Side-chain changes in an antibody Fv modelled against a lysozyme inhibitor domain

The target is a C-type lysozyme inhibitor domain-containing protein from Hyphomicrobiales.

Target sequence: MEQEGKFLGLLNGALIWKADGRSILLSNGTESVLRLTPPTQEADVTIRVPGAESVDRQTVRYTCGDKTVDAEYINAGPVSIARLTIGDDFVVAANVLSGSGAKYAGGRYIWWAKGNEAMLYDLYRGTDADGIACVPAP

Starting Fv, numbered sequentially along each chain: VH: QVQLQESGPGLVAPSQSLSITCTVSGFSLTGSLVNWVRQPPGKGLEWLGMIWDLGTTYYNSALKSRLSISKDNSKSQVFLKMNSLHTDDTARYYCARESIYDSIYWGQGTTLTVSS VL: DIVLTQSPASLSASVGETVTITCRASGNVNRGLAWYQQKQGKSPQLLVYYAYALQDGVPSRFSGSGSGTQYSLKINSLQPDDFGSYYCQHLFTTPDTFGGGTKLEIK

Backbone model:
């Protein structure tokens, strides 16, 4: 949230730009004045669930070794899915049979959650590969 | 091939401490949840606690002040410690494994008798 | 903590009969429910996991069902080897609490 009066005052000097990931930072030499980010390309998907009366959503952020995983758990009647943002990767994982906790499968990943913790498995590393332990981020 | 085997002292006096070891084979403790469960003679199963992969523990709230669960991945061992034993702690003690693979595997259990 | 209420606490039946044991959870366990058989002096033996999946080696006359908070174990054509104690356990959340058990005796 940017105030127009502050913004215009900071543009009163010479500006320098540099790239920062997908963004461009403009500065007056001592502090950043403006961040310019291109629009993100995305699309909506609608799933109709027979017999579901409501949708429950909960988002949890996890630390998984040196990665961050955002898991949005979505429950609608008998259907459960998780939207997983894994570092720079994104998958939608469906709940599958699990003897313990909740297991979700999507793309190359298996996500197994129980209590406050989870395990992330990357199937491209082999079906016997160890998972990465995940705990809630503060 | 999955096996869990409990070993412990068998007989312990009241007020002493218990240490039971669960030795596992045929799977890695990495990626496993290991539970401790006990069964007093003639009674039902009572969940004691569990340990996750990174060492996070959860305990039965009624027993939490006396319980400690730990593990050593390199030795394939999980440990249950219980302090301040009472005769009511007499039971068969089991370890059980949960994992991403859907079945649940139990050890044979080991009997602890707490008696003067 | 989720409490499991198992009923009946005891049951007598004859060989060849069909029996049903129920397990009611105080909250949704989302089919994360296991059934065990326990013979005298033995460890619990897994019969069913995920409410309906049979463990390898378990006869097909055992079947599990249910969802949400209501679960059942059905034993068709009861055999002499089926008597003993039966327990449910939930594994969806922590703690992994057990039902009180059902003792199945043969008349």
């Amino acid at each position: 949230m940017e105030q127009e009066g502050k913004f215009l005052g900071l543009l009163n000097g010479a500006l320098i730009w540099k790239a920062d990931g997908r963004s461009i930072l403009l500065s007056n030499g001592t502090e950043s004045v403006l961040r310019l980010t291109p629009p993100t390309q995305e699309a909506d998907v609608t799933i109709r669930v027979p017999g579901a009366e409501s949708v429950d959503r909960q988002t949890v952020r996890y630390t998984c070794g040196d990665k961050t995983v955002d898991a949005e758990y979505i429950n609608a009647g008998p259907v459960s899915i998780a939207r997983l943002t894994i570092g720079d990767d994104f998958v939608v994982a469906a709940n599958v049979l699990s003897g313990s906790g909740a297991k979700y499968a999507g793309g190359r990943y298996i996500w197994w959650a129980k209590g406050n913790e989870a395990m992330l498995y990357d199937l491209y590393r082999g079906t016997d590969a160890d998972g990465i332990a995940c705990v809630p981020a503060p | 091939q999955v096996q869990l085997q409990e070993s412990g002292p068998g007989l312990v006096a009241p007020s002493q401490s218990l240490s039971i070891t669960c030795t596992v084979s045929g799977f890695s403790l990495t990626g496993s949840l290991v539970n401790w469960v006990r069964q007093p003679p003639g009674k039902g199963l009572e969940w004691l606690g569990m340990i996750w992969d990174l060492g996070t523990t959860y305990y039965n709230s009624a027993l939490k002040s006396r319980l400690s669960i730990s593990k050593d991945n390199s030795k394939s061992q999980v440990f249950l410690k219980m302090n301040s034993l009472h005769t009511d702690d007499t039971a068969r003690y089991y370890c059980a494994r949960e994992s991403i693979y859907d079945s649940i595997y139990w050890g044979q259990g080991t009997t602890l008798t707490v008696s003067s | 903590d989720i409490v499991l209420t198992q009923s009946p606490a005891s049951l007598s039946a004859s060989v060849g009969e069909t029996v049903t044991i129920t397990c009611r959870a105080s909250g949704n366990v989302n089919r994360g429910l296991a059934w065990y058989q326990q013979k005298q002096g033995k460890s619990p033996q897994l019969l069913v996991y995920y409410a309906y999946a049979l463990q390898d080696g378990v006869p097909s006359r055992f079947s599990g069902s249910g969802s949400g908070t209501q679960y059942s174990l059905k034993i068709n054509s009861l055999q002499p080897d089926d008597f003993g104690s039966y327990y449910c356990q939930h594994l969806f959340t922590t703690p992994d609490t057990f039902g009180g058990g059902t003792k199945l005796e043969i008349k």

All structures and binding outcomes described here are computer predictions, and none has been measured.

The first design makes the heavy-chain change T30S in CDR-H1, and predicted affinity stays about the same. Neither threonine nor serine holds a steady contact with the target here, so the lost methyl group seems to matter little. The starting Fv remains the current lead.

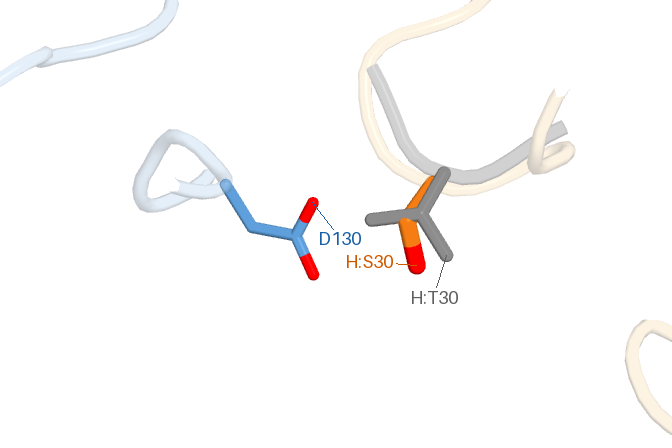
Heavy-chain T30S near target D130, with the old side chain in gray, the new one in orange and target residues in blue, as in all the close-ups. Only one of the repeated predictions is pictured each time, with dashes for its possible hydrogen bonds; the discussion ignores those that don't recur across predictions.

Heavy-chain E98D, in CDR-H3, is predicted to impair binding. Aspartate keeps the glutamate's hydrogen bond to target S100 and its salt bridge with target K114, but the surroundings shift. Heavy-chain I100 loses its backbone hydrogen bond to target K103 and its contact with I110, although new contacts form with target W112, G99 and A102. One reading is that the shorter acid reaches its partners only by pulling the loop into a less favorable position. The glutamate stays.

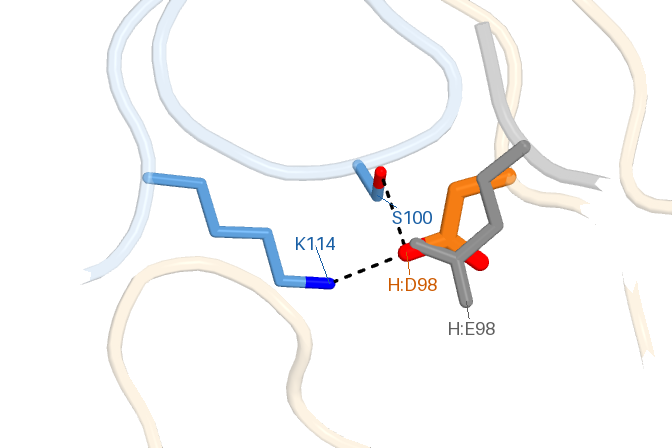
Heavy-chain E98D with target S100 and K114.

With heavy-chain G31I and S103T together, predicted affinity rises. In CDR-H1, the glycine only grazes target W112, M119 and Y121, whereas the isoleucine rests against target D128. Its neighbors engage the same loop residue, heavy-chain S28 by contact and heavy-chain T30 by a hydrogen bond to its backbone, while a few contacts elsewhere lapse. Position 103 in CDR-H3 has no steady partner before or after. A better hold on the target loop is a plausible cause, but the two changes are not tested separately. Both are carried forward in the new current lead.

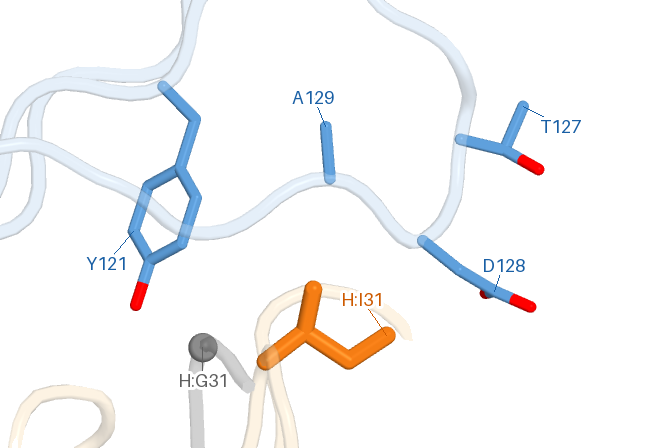
Heavy-chain G31I with target Y121, T127, D128 and A129, the old binder superimposed on the new pose.

Light-chain F92Y, in CDR-L3, leaves predicted binding essentially unchanged. Both aromatic residues form a backbone-to-backbone hydrogen bond with target G115, which needs no particular side chain. Tyrosine adds contact with target G101, and heavy-chain Y58 meets target E117, but these additions bring no evident benefit. The current lead keeps phenylalanine.

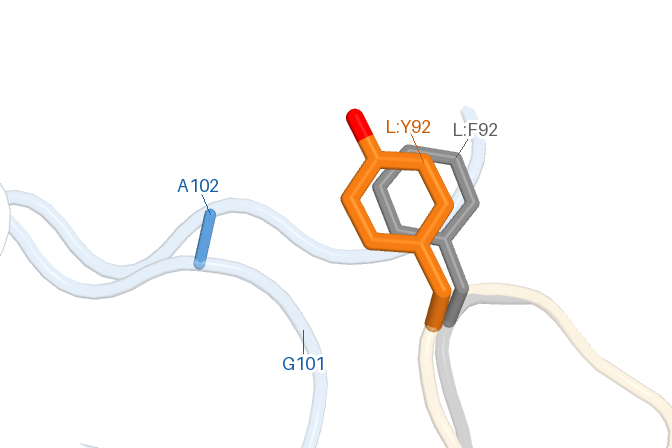
Light-chain F92Y beside target G101 and A102.

Predicted affinity falls when heavy-chain S99L is combined with light-chain F92Q. The serine in CDR-H3 lies at the fringe of target K103 and W112, and the leucine gains a backbone hydrogen bond to K103. The glutamine preserves the bond to target G115 and touches G101. However, heavy-chain I100 loses contact with target I110, and heavy-chain Y101 loses its hydrogen bond to the backbone of target T127. A larger residue at 99 may disturb the loop, though the light-chain change could also be responsible. Neither is kept.

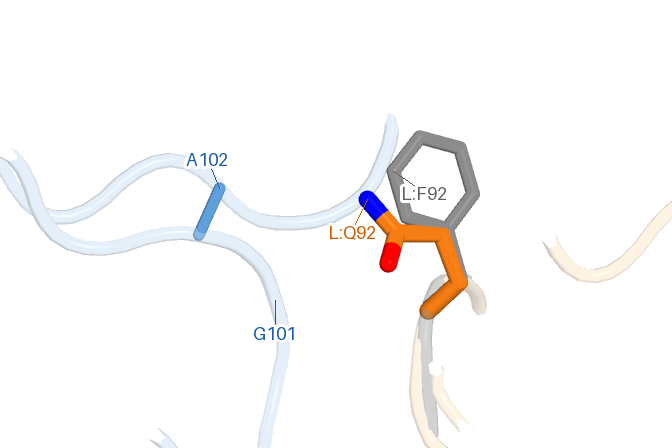
Light-chain F92Q beside target G101 and A102.

The pair of heavy-chain changes L54R and Y101F makes little difference to predicted affinity. In CDR-H2, leucine lies against target M119 and the stretch from D130 to A133. Arginine gives up M119, I132 and A133, but forms a salt bridge with D130 and a hydrogen bond to the backbone of G131. In CDR-H3, phenylalanine still touches target T127 but lacks the hydroxyl to bond with its backbone. Gains and losses may roughly cancel, and the current lead stands.

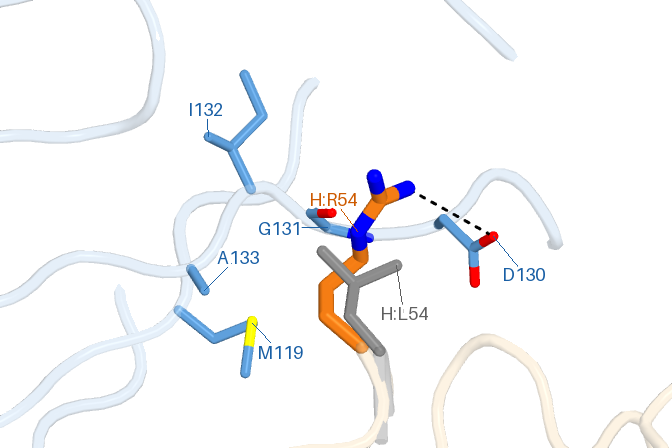
Heavy-chain L54R with target M119, D130, G131, I132 and A133.

Heavy-chain D53K, in CDR-H2, is predicted to impair binding severely. The aspartate sits close to target D130, so reversing its charge might seem a way to relieve repulsion. Yet it also nestles against target M119 and Y121 and hydrogen-bonds to Y121 and the backbone of G131. With lysine, no reliable complex is predicted, so its contacts cannot be read. The likely lesson is that a long, positive side chain cannot replace this compact hydrogen-bonding group. Aspartate is retained.

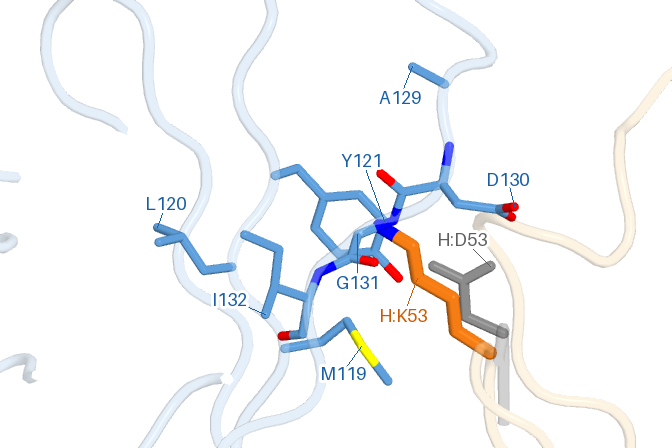
Heavy-chain D53K superimposed on the earlier design's pose, with target M119, Y121, D130, G131 and their neighbors.

Light-chain G32I, in CDR-L1, is predicted to improve binding. Glycine makes no lasting contact, while isoleucine reaches target S100 and G101. These small loop residues leave their backbone accessible, and a branched hydrophobic side chain probably fills empty space beside them. Heavy-chain E98 also gains a salt bridge with target K103, the backbone hydrogen bond to that lysine passes from heavy-chain I100 to S99, and heavy-chain Y58 contacts target E117. This design becomes the current lead.

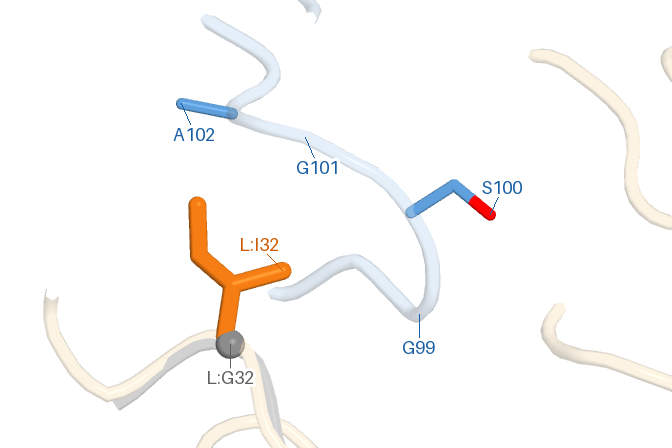
Light-chain G32I with target G99, S100, G101 and A102.

Predicted affinity rises with light-chain A53N, in CDR-L2. Alanine touches target L97, but asparagine has no steady partner on the target. Elsewhere, heavy-chain T103 takes up contact with L97 and heavy-chain E98 settles against target K103, while a few interactions lapse, including that of light-chain I32 with target S100. The contacts do not clearly explain the gain, which may be indirect. The asparagine joins the current lead.

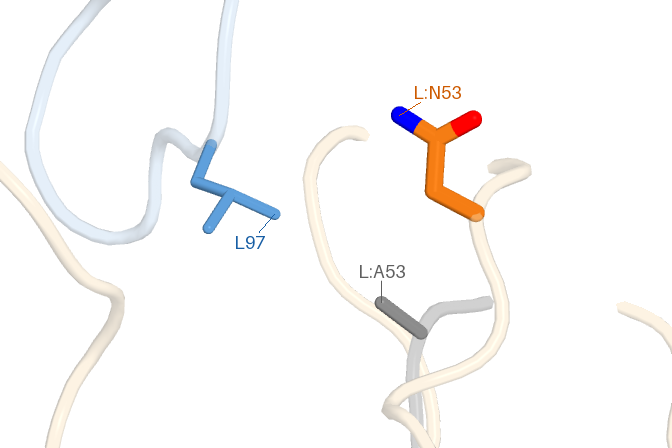
Light-chain A53N near target L97.

Light-chain T93S, in CDR-L3, has no appreciable effect on predicted binding. Threonine only brushes target G115, and serine is similarly peripheral to target K114 and G115. This edge position appears to accept either small hydroxyl residue, and the change is not adopted.

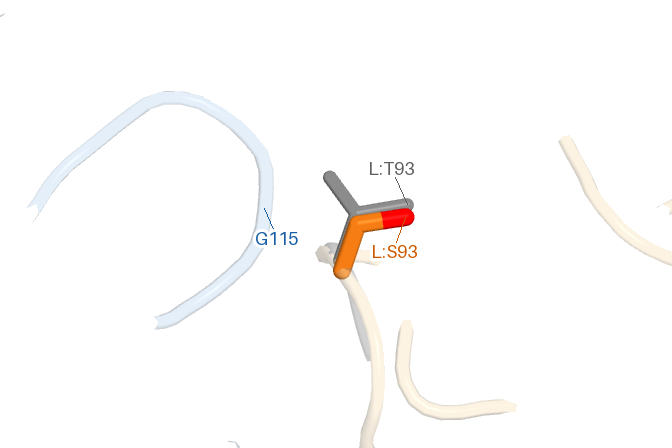
Light-chain T93S near target G115.

Combining heavy-chain L33H with light-chain Y50I makes predicted affinity fall sharply. In CDR-H1, histidine still touches target W112, but offers the indole ring a more polar partner than leucine does. In CDR-L2, isoleucine cannot make the tyrosine's hydrogen bond to target S80 and only skims S98 and G101. CDR-H2 also loosens, losing contacts with target K114 and A118 and the bond from heavy-chain D53 to target G131. Either change could account for the loss, and both are discarded.

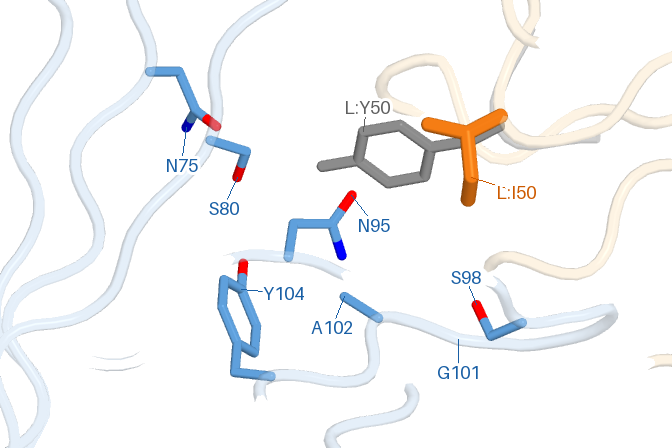
Light-chain Y50I with target S80, S98, G101 and surrounding residues.

Heavy-chain E98D and S99E together are predicted to impair binding greatly. Aspartate keeps the salt bridge with target K103, but loses the glutamate's close fit against that lysine and its hydrogen bond to the backbone of target G99. The new glutamate at 99 preserves serine's backbone bond to K103 without adding a salt bridge. Heavy-chain Y101 also loses its bond to target T127, and heavy-chain T103 leaves target L97. Adjacent acids may strain the loop, and E98D is already predicted to be unfavorable alone in the starting Fv. The current lead is unchanged.

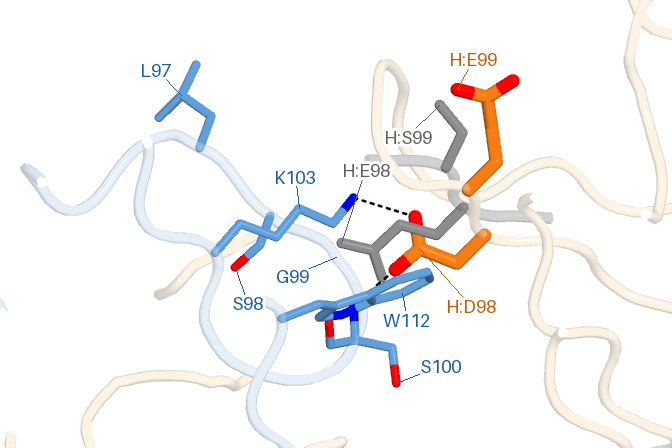
Heavy-chain E98D and S99E with target L97 to S100, K103 and W112.

A steep fall in predicted affinity follows heavy-chain I100V with light-chain R31Y. Valine touches the same target residues as isoleucine, I110, W112 and Y121, and adds a backbone bond to target K103, but it has less bulk to fill this hydrophobic patch. In CDR-L1, arginine hydrogen-bonds to the backbone of target G77, whereas tyrosine finds no steady partner. CDR-H3 also loses its bond to target T127 and its contact with L97. Poorer filling and the missing arginine bond are both plausible causes. Neither change is retained.

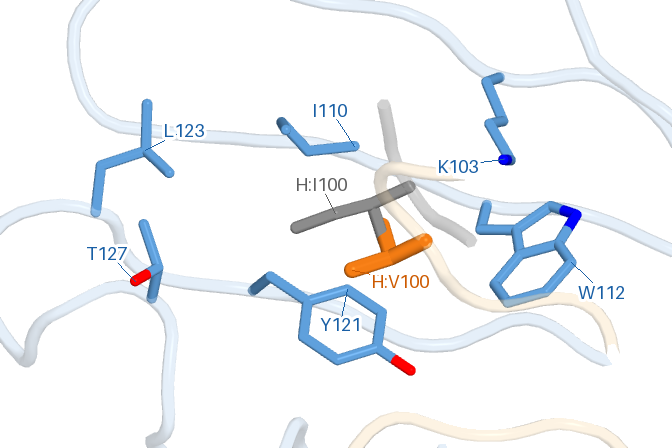
Heavy-chain I100V with target K103, I110, W112, Y121, L123 and T127.

For heavy-chain E98S paired with light-chain L91Q, predicted affinity falls drastically, and no dependable pose emerges. In the current lead, the glutamate pairs with target K103, lies against W112 and bonds to the backbone of G99 and S100. Serine has neither its reach nor its charge. The leucine in CDR-L3 covers target G99 and S100 while its backbone bonds to G101 and K114. The pair probably weakens the hold on one target loop from both sides, though the share of each change is unknown. Both are rejected.

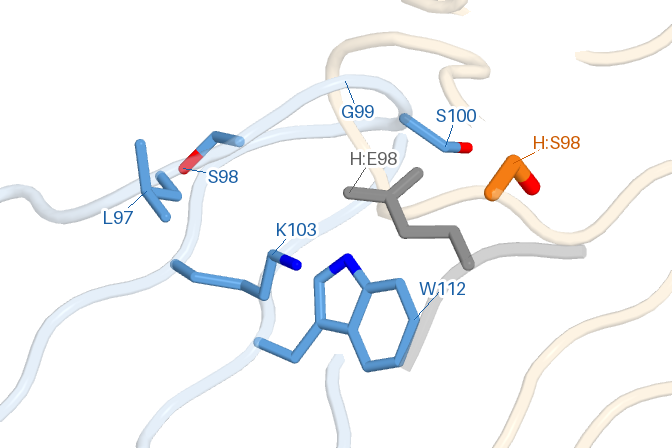
Heavy-chain E98S superimposed on the earlier design's pose, with target L97 to S100, K103 and W112.

Heavy-chain S99E on its own is predicted to impair binding severely. Serine bonds to target K103 through its backbone, while the glutamate design yields no trustworthy complex to inspect. This change alone could therefore explain the loss seen when it accompanies E98D. Since the leucine design also fares worse, limited room at 99 is a reasonable inference, with the extra charge perhaps adding to the cost. Serine stays.

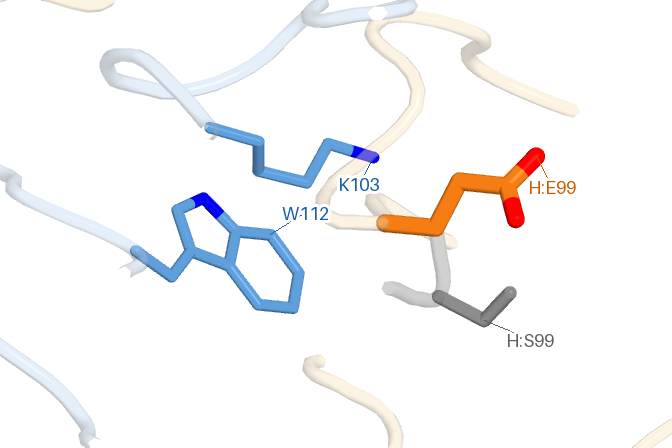
Heavy-chain S99E superimposed on the earlier design's pose, with target K103 and W112.

The best design overall carries heavy-chain G31I and S103T with light-chain G32I and A53N. Its predicted binding is far better than that of the starting Fv, and its interface is modelled with confidence.

Final sequence: VH: QVQLQESGPGLVAPSQSLSITCTVSGFSLTISLVNWVRQPPGKGLEWLGMIWDLGTTYYNSALKSRLSISKDNSKSQVFLKMNSLHTDDTARYYCARESIYDTIYWGQGTTLTVSS VL: DIVLTQSPASLSASVGETVTITCRASGNVNRILAWYQQKQGKSPQLLVYYAYNLQDGVPSRFSGSGSGTQYSLKINSLQPDDFGSYYCQHLFTTPDTFGGGTKLEIK

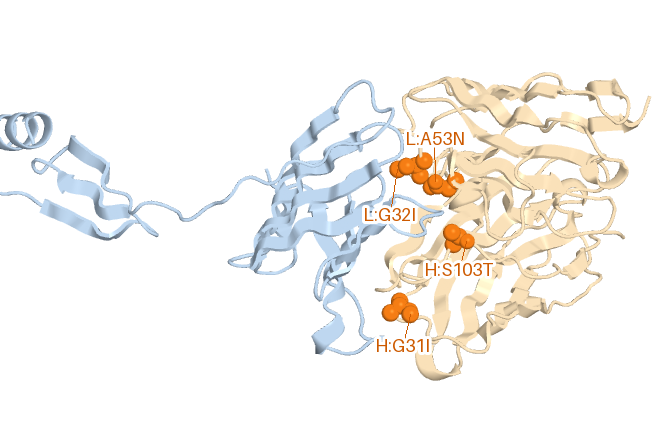
The whole final complex, with the target in pale blue, the binder in pale orange and side chains that differ from the start as orange spheres.

Against this target, the predictions favor a binder that grips the loop from L97 to G101 and covers the neighboring strands. Heavy-chain 98 suits a long acid that reaches both the loop backbone and target K103, and heavy-chain 99 is best left small. Hydrophobic residues at heavy-chain 33 and 100, with tryptophan at heavy-chain 52, cover the patch around target W112. Heavy-chain 53 suits a compact aspartate bonding to target Y121 and G131. The best design also keeps light-chain R31, Y50, L91 and D96, which engage target G77, S80, the central loop and K114, respectively, although none is changed in isolation.

The predicted gains come with isoleucine in place of glycine beside target loops, at light-chain 32 and, together with heavy-chain T103, at heavy-chain 31, and with a less easily explained asparagine at light-chain 53. Conservative changes at heavy-chain 30 and light-chain 92 and 93 appear neutral. The predictions argue against shortening heavy-chain E98, placing glutamate at heavy-chain 99, or reversing the charge of heavy-chain D53 simply because a target acid lies nearby.